Client: Which surface of the target, a bacterial CENP-V/GFA domain-containing protein, does this nanobody cover?

Target sequence: MRIFSGKCLCGQVQVSLRGEPLRVGICHCMDCRKESGSAFTFYGIWRADQFERTGDTSEFQGRCFCPGCGSRVFSVDAREAEVKLGILSDAPTSLKPSYELWIKRREPWLRPVEGAEQYQQDRERAADEGPVDTRY

Starting nanobody: EVQLVESGGGLVQPGGSLTLSCAASGSISRFYIMAWYRQAPGKKRELVAEIRRSGIIDYMDSVKGRFTISRDNAKNSVYLQMNSLRAEDTAVYYCAAAESVLPSAPIDHWGQGTLVTVSS

Computed backbone of the complex, before any changes:
């Protein structure tokens, strides 16, 4: 079973991810640009039971970051963890996006990721994505 | 589970106006995204307008300057003001929302839809 490790810039926040992500994506939306200070975010989605973390985080509207160094690290709900792949210890990560969101905002000098599904805006939940959690 | 119910659809002439309303059965402040989608016969459902919890608003290009999305948290309602309506705006309009705190979360709450017909 594959294990991914990651940490914030100062090392205080750490993550461990057991197994492959459910999906890997890029998002070009305005929120993602502003939260990253970049033209896009690169992230993976794991089930919550695949995700472990240590250290203290602060958050803004579900966006967790290290209060010491400012690294944006993850967002988590009861079902899934969205991990910002820039925090993974190995680079390159060998993870490839299977989709891109909000491509209407993609910088013109960026080429589409080969083989990745291209969404003009948000995607809708696909029928084949993990179990539906009815507790919410 | 929060239910979304649209109203305000109807028949209108080209150049006319309509206001669509979406009433939620619970607090809309829990939603990270609220949006209006539309689906014309034989076409894929498409995003018309969305308003994010951050306050950022986005519109599809063909409706910019004609449509305005807004929300009223006290009334648990989201609105779509549609002006200068055209025949190509004819569609069933759906209120939609994303509840998850994940920034990439998909739209997973949908209303039943309200029909807007733009015809002379």
């Amino acid at each position: 079973m594959r294990i991914f490790s990651g940490k914030c810039l100062c090392g205080q926040v750490q993550v461990s991810l057991r197994g492959e992500p459910l999906r890997v994506g890029i998002c070009h939306c305005m929120d993602c640009r502003k939260e990253s200070g970049s033209a896009f975010t690169f992230y993976g989605i794991w089930r919550a039971d695949q995700f472990e973390r240590t250290g203290d985080t602060s958050e803004f509207q579900g966006r967790c970051f290290c209060p010491g160094c400012g690294s944006r690290v993850f967002s988590v709900d009861a079902r899934e963890a969205e991990v910002k792949l820039g925090i993974l210890s190995d680079a390159p990560t060998s993870l490839k996006p299977s989709y891109e969101l909000w491509i209407k905002r993609r910088e013109p000098w960026l080429r589409p990721v080969e083989g990745a599904e291209q969404y003009q805006q948000d995607r809708e939940r696909a029928a084949d994505e993990g179990p539906v959690d009815t507790r919410y | 589970e929060v239910q979304l119910v649209e109203s305000g659809g109807g028949l209108v002439q080209p150049g006319g106006s309509l206001t669509l309303s979406c009433a939620a059965s619970g607090s809309i402040s829990r939603f990270y995204i609220m949006a209006w989608y539309r689906q014309a016969p034989g076409k894929k459902r498409e995003l018309v307008a969305e308003i994010r919890r951050s306050g950022i608003i986005d519109y599809m290009d063909s409706v910019k300057g004609r449509f305005t999305i807004s929300r009223d948290n006290a009334k648990n309602s989201v609105y779509l003001q549609m002006n200068s309506l055209r025949a190509e705006d004819t569609a069933v309009y759906y209120c939609a929302a994303a509840e998850s705190v994940l920034p990439s979360a998909p739209i997973d709450h949908w209303g039943q839809g309200t029909l807007v017909t733009v015809s002379s």

Consultant: A highly charged one. The binder's CDR2 lies across target Asp31, Trp102, Lys104 and Arg105, while CDR3 covers target Ser75 to Glu82 and Arg123 to Arg125. Numbering is sequential along each chain and follows no antibody scheme. All structures and outcomes here are computed, and none is measured.

Client: Is R52F likely to harm binding?

Consultant: Yes, it is predicted to be very harmful. Arg52 in CDR2 forms salt bridges with target Asp31 and Asp122. Phenylalanine has no charge to offer these acids, which may be why this candidate cannot be placed reliably on the target.

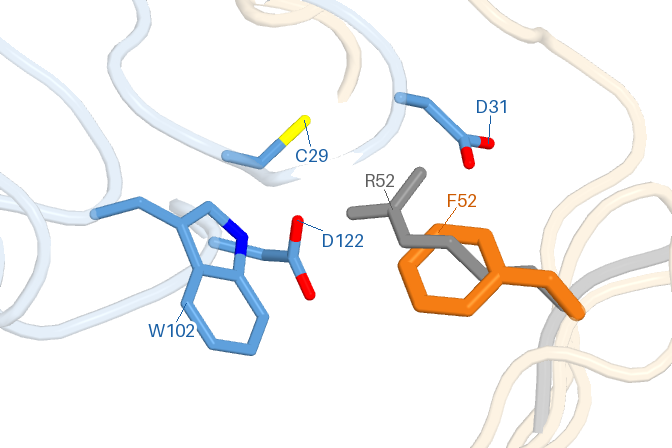
R52F is laid onto the earlier design's pose, with the old side chain gray, the new one orange, and target Cys29, Asp31, Trp102 and Asp122 blue. Dashes in these pictures mark polar contacts in a single prediction; the text counts only contacts that most of the models share.

Client: Does R53D/L102K cost us anything?

Consultant: Yes, predicted binding drops. Binder Arg53 rests against target Gln61, and Leu102 in CDR3 against target Ser75, Val76, Glu80 and Glu82. One substitution reverses a charge and the other puts a charge on a hydrophobic position. No trustworthy structure emerges, and neither can be blamed alone.

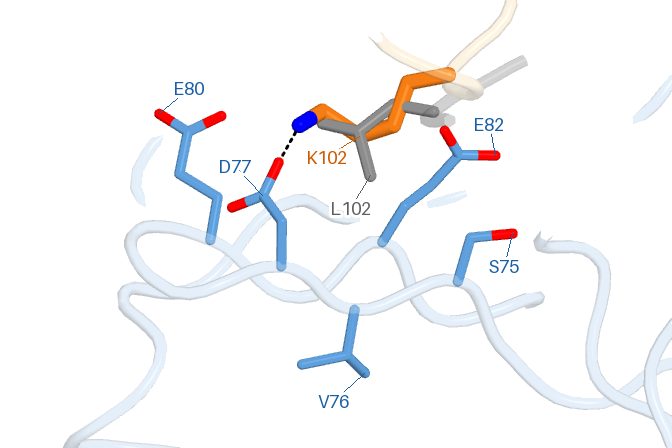
L102K is shown with target Ser75, Val76, Asp77, Glu80 and Glu82.

Client: Would you label L102F a gain, a loss or neutral?

Consultant: A predicted loss. The candidate's placement is uncertain, but a rigid aromatic ring may be too bulky for the spot leucine fills beside target Ser75 and Glu82.

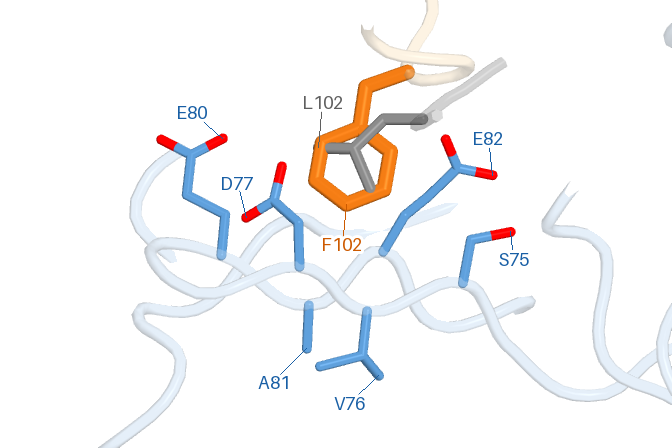
L102F appears beside target Ser75 to Asp77 and Glu80 to Glu82.

Client: Does S100D lose affinity?

Consultant: Yes, predicted affinity falls sharply. Ser100 in CDR3 hydrogen-bonds to target Asp77. There is no dependable model of the new contacts, but aspartate would plausibly replace that bond with repulsion between acids.

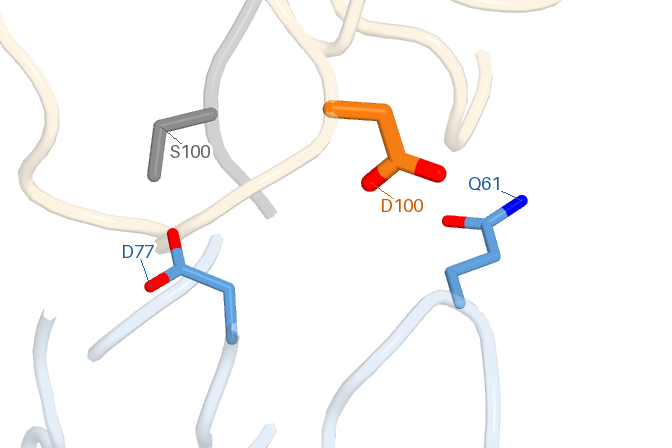
S100D is shown with target Gln61 and Asp77.

Client: Is L102I likely to be harmful?

Consultant: No, it is predicted to help, and this candidate becomes the template, the design that further substitutions build on. Ile102 keeps leucine's partners and adds target Asp77. The binder also shifts: its Pro106 leaves target Arg125, while framework Arg45 and Tyr94 reach target Pro131, and framework Val92 meets target Asp133. Branching closer to the backbone may seat the loop better.

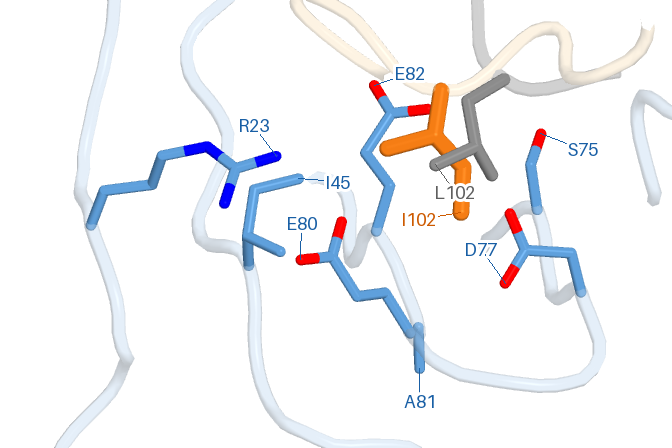
L102I is shown among target Ile45, Ser75, Asp77, Glu80 and Glu82.

Client: Does R52F cost us anything on this template?

Consultant: Yes, a great deal of predicted binding. Here binder Arg52 touches target Cys29 and pairs with target Asp31. Phenylalanine again leaves no credible bound arrangement, suggesting that the altered CDR3 cannot make up for the missing charge.

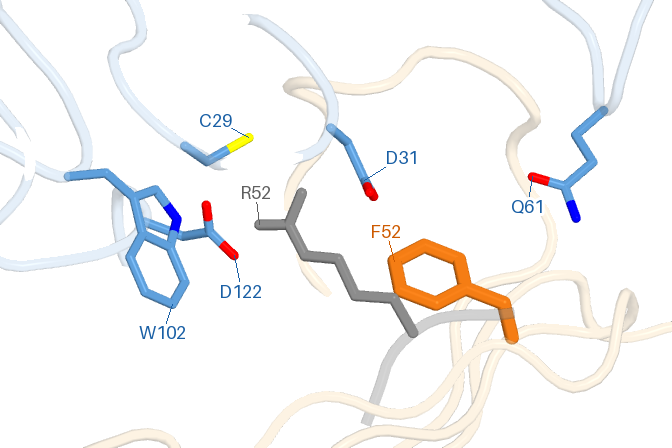
R52F is shown with target Cys29, Asp31, Gln61, Trp102 and Asp122.

Client: Is Y32T/S104D a gain, a loss or neutral?

Consultant: A predicted gain, and both substitutions join the template. In CDR1, Tyr32 hydrogen-bonds to target Asp31 and Arg63, whereas Thr32 makes no lasting contact. In CDR3, Ser104 merely leans on target Arg123, whereas Asp104 forms salt bridges with target Arg23 and Arg123 and a hydrogen bond to target Tyr99. Some contacts lapse, including binder Tyr59's backbone bond to target Lys104. An acid between arginines is an appealing explanation, but neither substitution is seen alone.

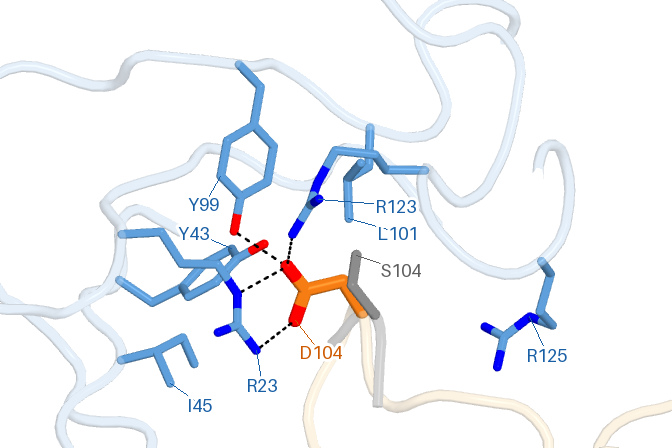
S104D is shown with target Arg23, Tyr43, Tyr99 and Arg123.

Client: Does R53Q/V101Y lose affinity?

Consultant: Yes, modelled affinity is lower. Binder Gln53 stays against target Gln61 and adds a backbone hydrogen bond. Val101 in CDR3 sits on target Gly62 and Arg63, but tyrosine moves to Gln61 and Gly62. Binder Pro103 and Asp104 also lose packing against target Cys27 and Arg23, respectively, so the pair may unsettle CDR3 despite some new contacts elsewhere.

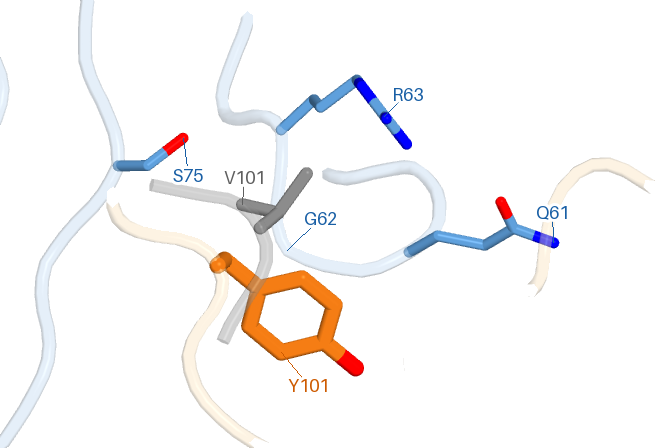
V101Y is shown with target Gln61, Gly62, Arg63 and Ser75.

Client: Is I56S likely to hurt binding?

Consultant: No, it is predicted to be about neutral, and the template stays. Ile56 in CDR2 lies against target Met30, while serine only grazes Met30 and Asp31. That hydrophobic contact appears dispensable.

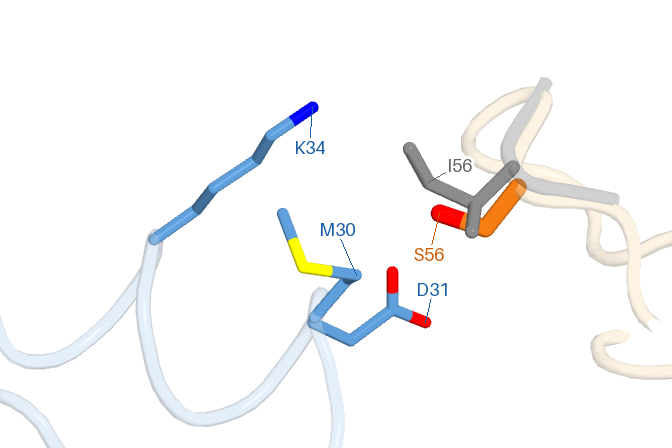
I56S is shown with target Met30, Asp31 and Lys34.

Client: Does I56W cost us anything?

Consultant: No, computed binding holds about level, so the template keeps Ile56. Tryptophan touches target Met30 and reaches Arg105, although binder Asp104 loses its salt bridge to target Arg23. With small and large side chains both tolerated, position 56 probably has room to spare.

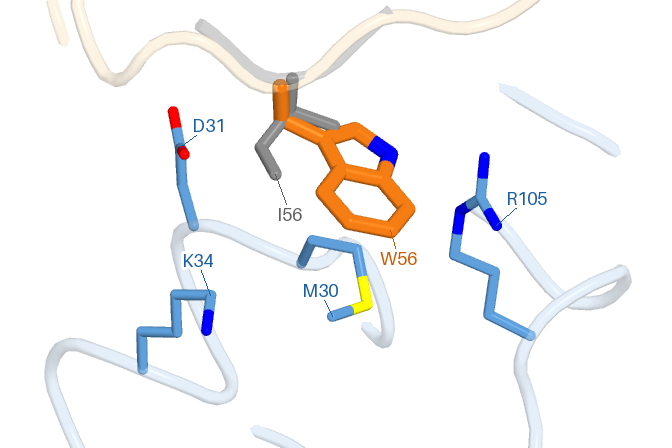
I56W is shown with target Met30, Asp31, Lys34 and Arg105.

Client: How would you label V101Y alone?

Consultant: A large predicted loss. Tyrosine keeps valine's contact with target Gly62 but trades Arg63 for Ser75, and binder Pro103 leaves target Cys27. Both tyrosine candidates give up the packing on target Arg63, which suggests that compact valine fits better. The milder loss alongside R53Q hints that glutamine partly cushions the change.

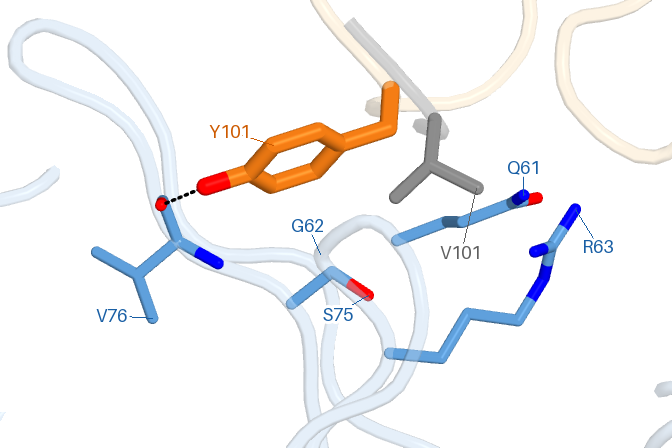
V101Y appears beside target Gln61, Gly62, Arg63, Ser75 and Val76.

Client: Does D58W lose affinity?

Consultant: Yes, expected affinity drops steeply. Asp58 in CDR2 forms salt bridges with target Lys104 and Arg105, hydrogen-bonds to Gln121 and touches Trp102. Tryptophan still lies against target Trp102 and Gln121 but makes none of those polar bonds. Bulk seems a poor replacement for charge at this basic patch.

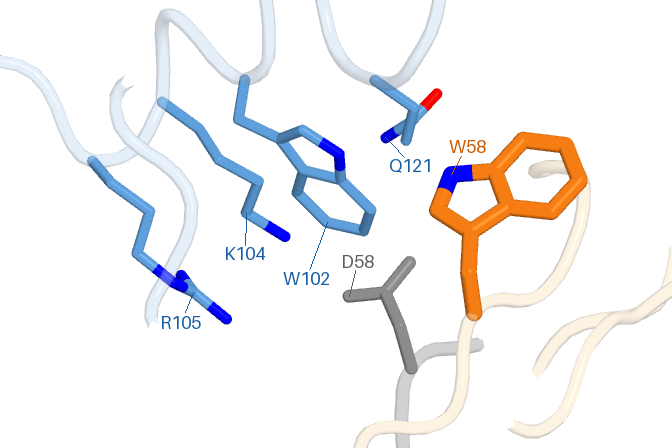
D58W is shown with target Trp102, Lys104, Arg105 and Gln121.

Client: Is I102A likely to be harmful?

Consultant: Yes, it is predicted to weaken binding. Binder Ile102 presses against target Glu80 and Glu82, whereas alanine only brushes target Ile45 and Glu82. Even glutamates offer a carbon stem to pack against, and a methyl group is probably too short to use it. New backbone bonds from CDR2 to target Gln61 do not appear to compensate.

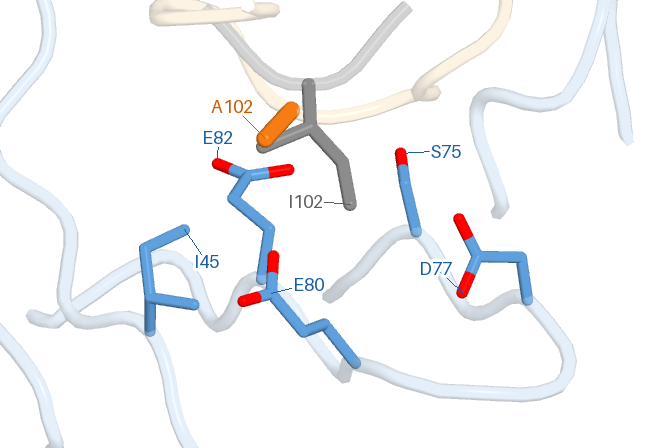
I102A is shown with target Ile45, Ser75, Asp77, Glu80 and Glu82.

Client: Does I102P cost us anything?

Consultant: Yes, the predicted cost is heavy. Isoleucine's packing on target Glu80 and Glu82 gives way to a complex too uncertain to interpret. Proline restricts the backbone and removes its amide hydrogen, so it may distort CDR3.

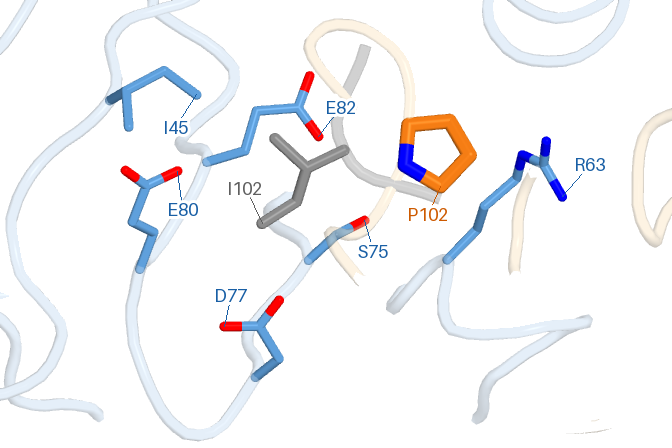
I102P is shown with target Ile45, Arg63, Glu80 and Glu82.

Client: Gain, loss or neutral for A105G?

Consultant: Roughly neutral in the predictions, and it is not carried forward. Ala105 in CDR3 hydrogen-bonds to target Arg125 through its backbone, and glycine does the same, so the methyl group seems to matter little. Elsewhere, binder Lys44 gains a salt bridge to target Glu124 as binder Arg52 loses its link to target Asp122.

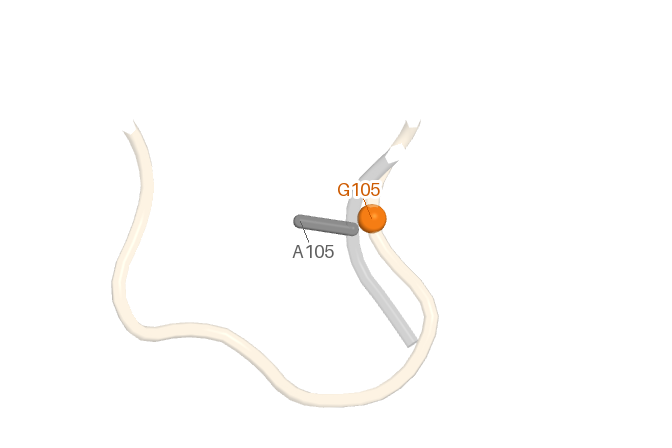
A105G is shown with no target residue near enough to be drawn.

Client: Does R52Q lose affinity?

Consultant: Yes, computed affinity is far lower. Glutamine still touches target Asp31, but arginine's salt bridges to Asp31 and Asp122 vanish. New ones, from binder Lys44 to target Glu124 and binder Asp108 to target Arg79, do not rescue it. Since polar and aromatic replacements both fare badly, the positive charge probably matters.

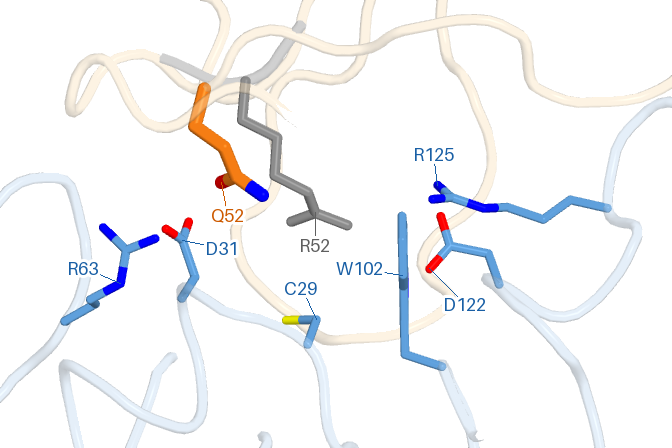
R52Q is shown with target Cys29, Asp31, Trp102 and Asp122.

Client: Is A98R likely to harm binding?

Consultant: No, it is predicted to be beneficial, and it enters the template. Ala98 in CDR3 scarcely reaches target Arg125, while arginine forms a salt bridge with target Asp122. Its length and charge seem to add an interaction with little disturbance elsewhere.

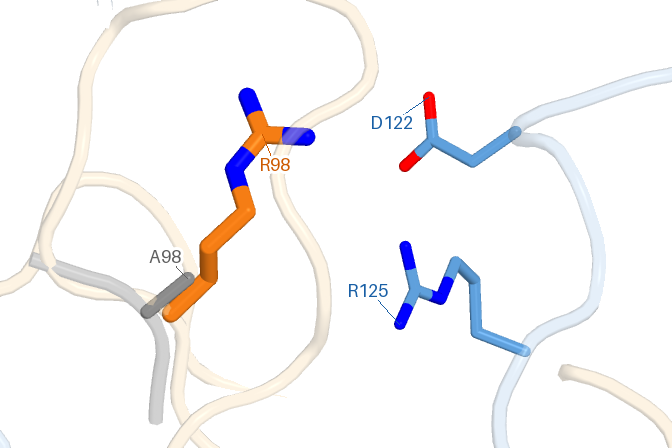
A98R is shown with target Asp122 and Arg125.

Client: Does E50W/S54K cost us anything?

Consultant: Yes, much of the predicted binding. In CDR2, Trp50 keeps glutamate's contact with target Trp102 and removes a negative charge near target Asp122. Lys54, however, gives up serine's hydrogen bond to target Asp31 and only skims target Phe60 and Gln61. The binder shifts, its Arg53 leaving target Gln61 and its Asp104 reaching target Tyr43 and Glu82. Either substitution, or both, could be responsible.

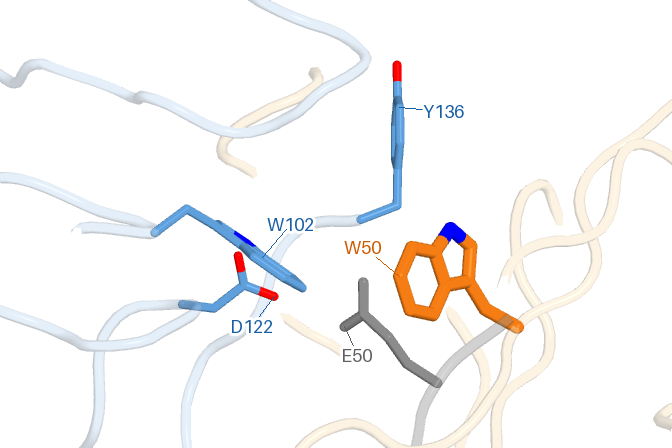
E50W is shown with target Trp102, Asp122 and Tyr136.

Client: Which design comes out best?

Consultant: The one carrying Y32T/A98R/L102I/S104D. It is predicted to bind far better than the starting nanobody, and its interface is modelled with confidence.

Its sequence: EVQLVESGGGLVQPGGSLTLSCAASGSISRFTIMAWYRQAPGKKRELVAEIRRSGIIDYMDSVKGRFTISRDNAKNSVYLQMNSLRAEDTAVYYCAARESVIPDAPIDHWGQGTLVTVSS

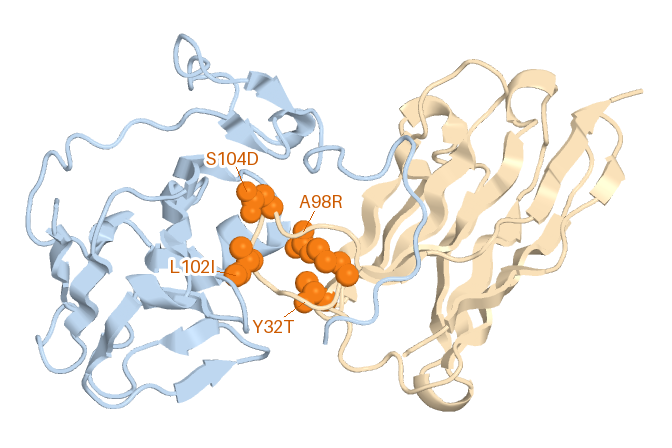
The whole final complex is shown with the target pale blue, the binder pale orange and the side chains of Y32T/A98R/L102I/S104D as orange spheres.

Client: So what does this target want from a binder?

Consultant: The predictions favor matched charges: binder Arg52 facing target Asp31, binder Arg98 facing target Asp122, and binder Asp58 facing target Lys104 and Arg105. Binder Asp104, between target Arg23 and Arg123, fits the pattern, though its support comes only together with Thr32. They also favor a small hydrogen-bonding serine at binder position 100, opposite target Asp77, and less certainly at 54, opposite target Asp31.

For packing, they favor branched aliphatic side chains in CDR3, valine at 101 and isoleucine at 102. Binder position 56 tolerates very different sizes, and 105 accepts glycine. They argue against neutralizing binder position 52, putting a bulky neutral residue at 58 or an acid at 100, placing aromatic rings at 101 or 102, and using alanine or proline at 102.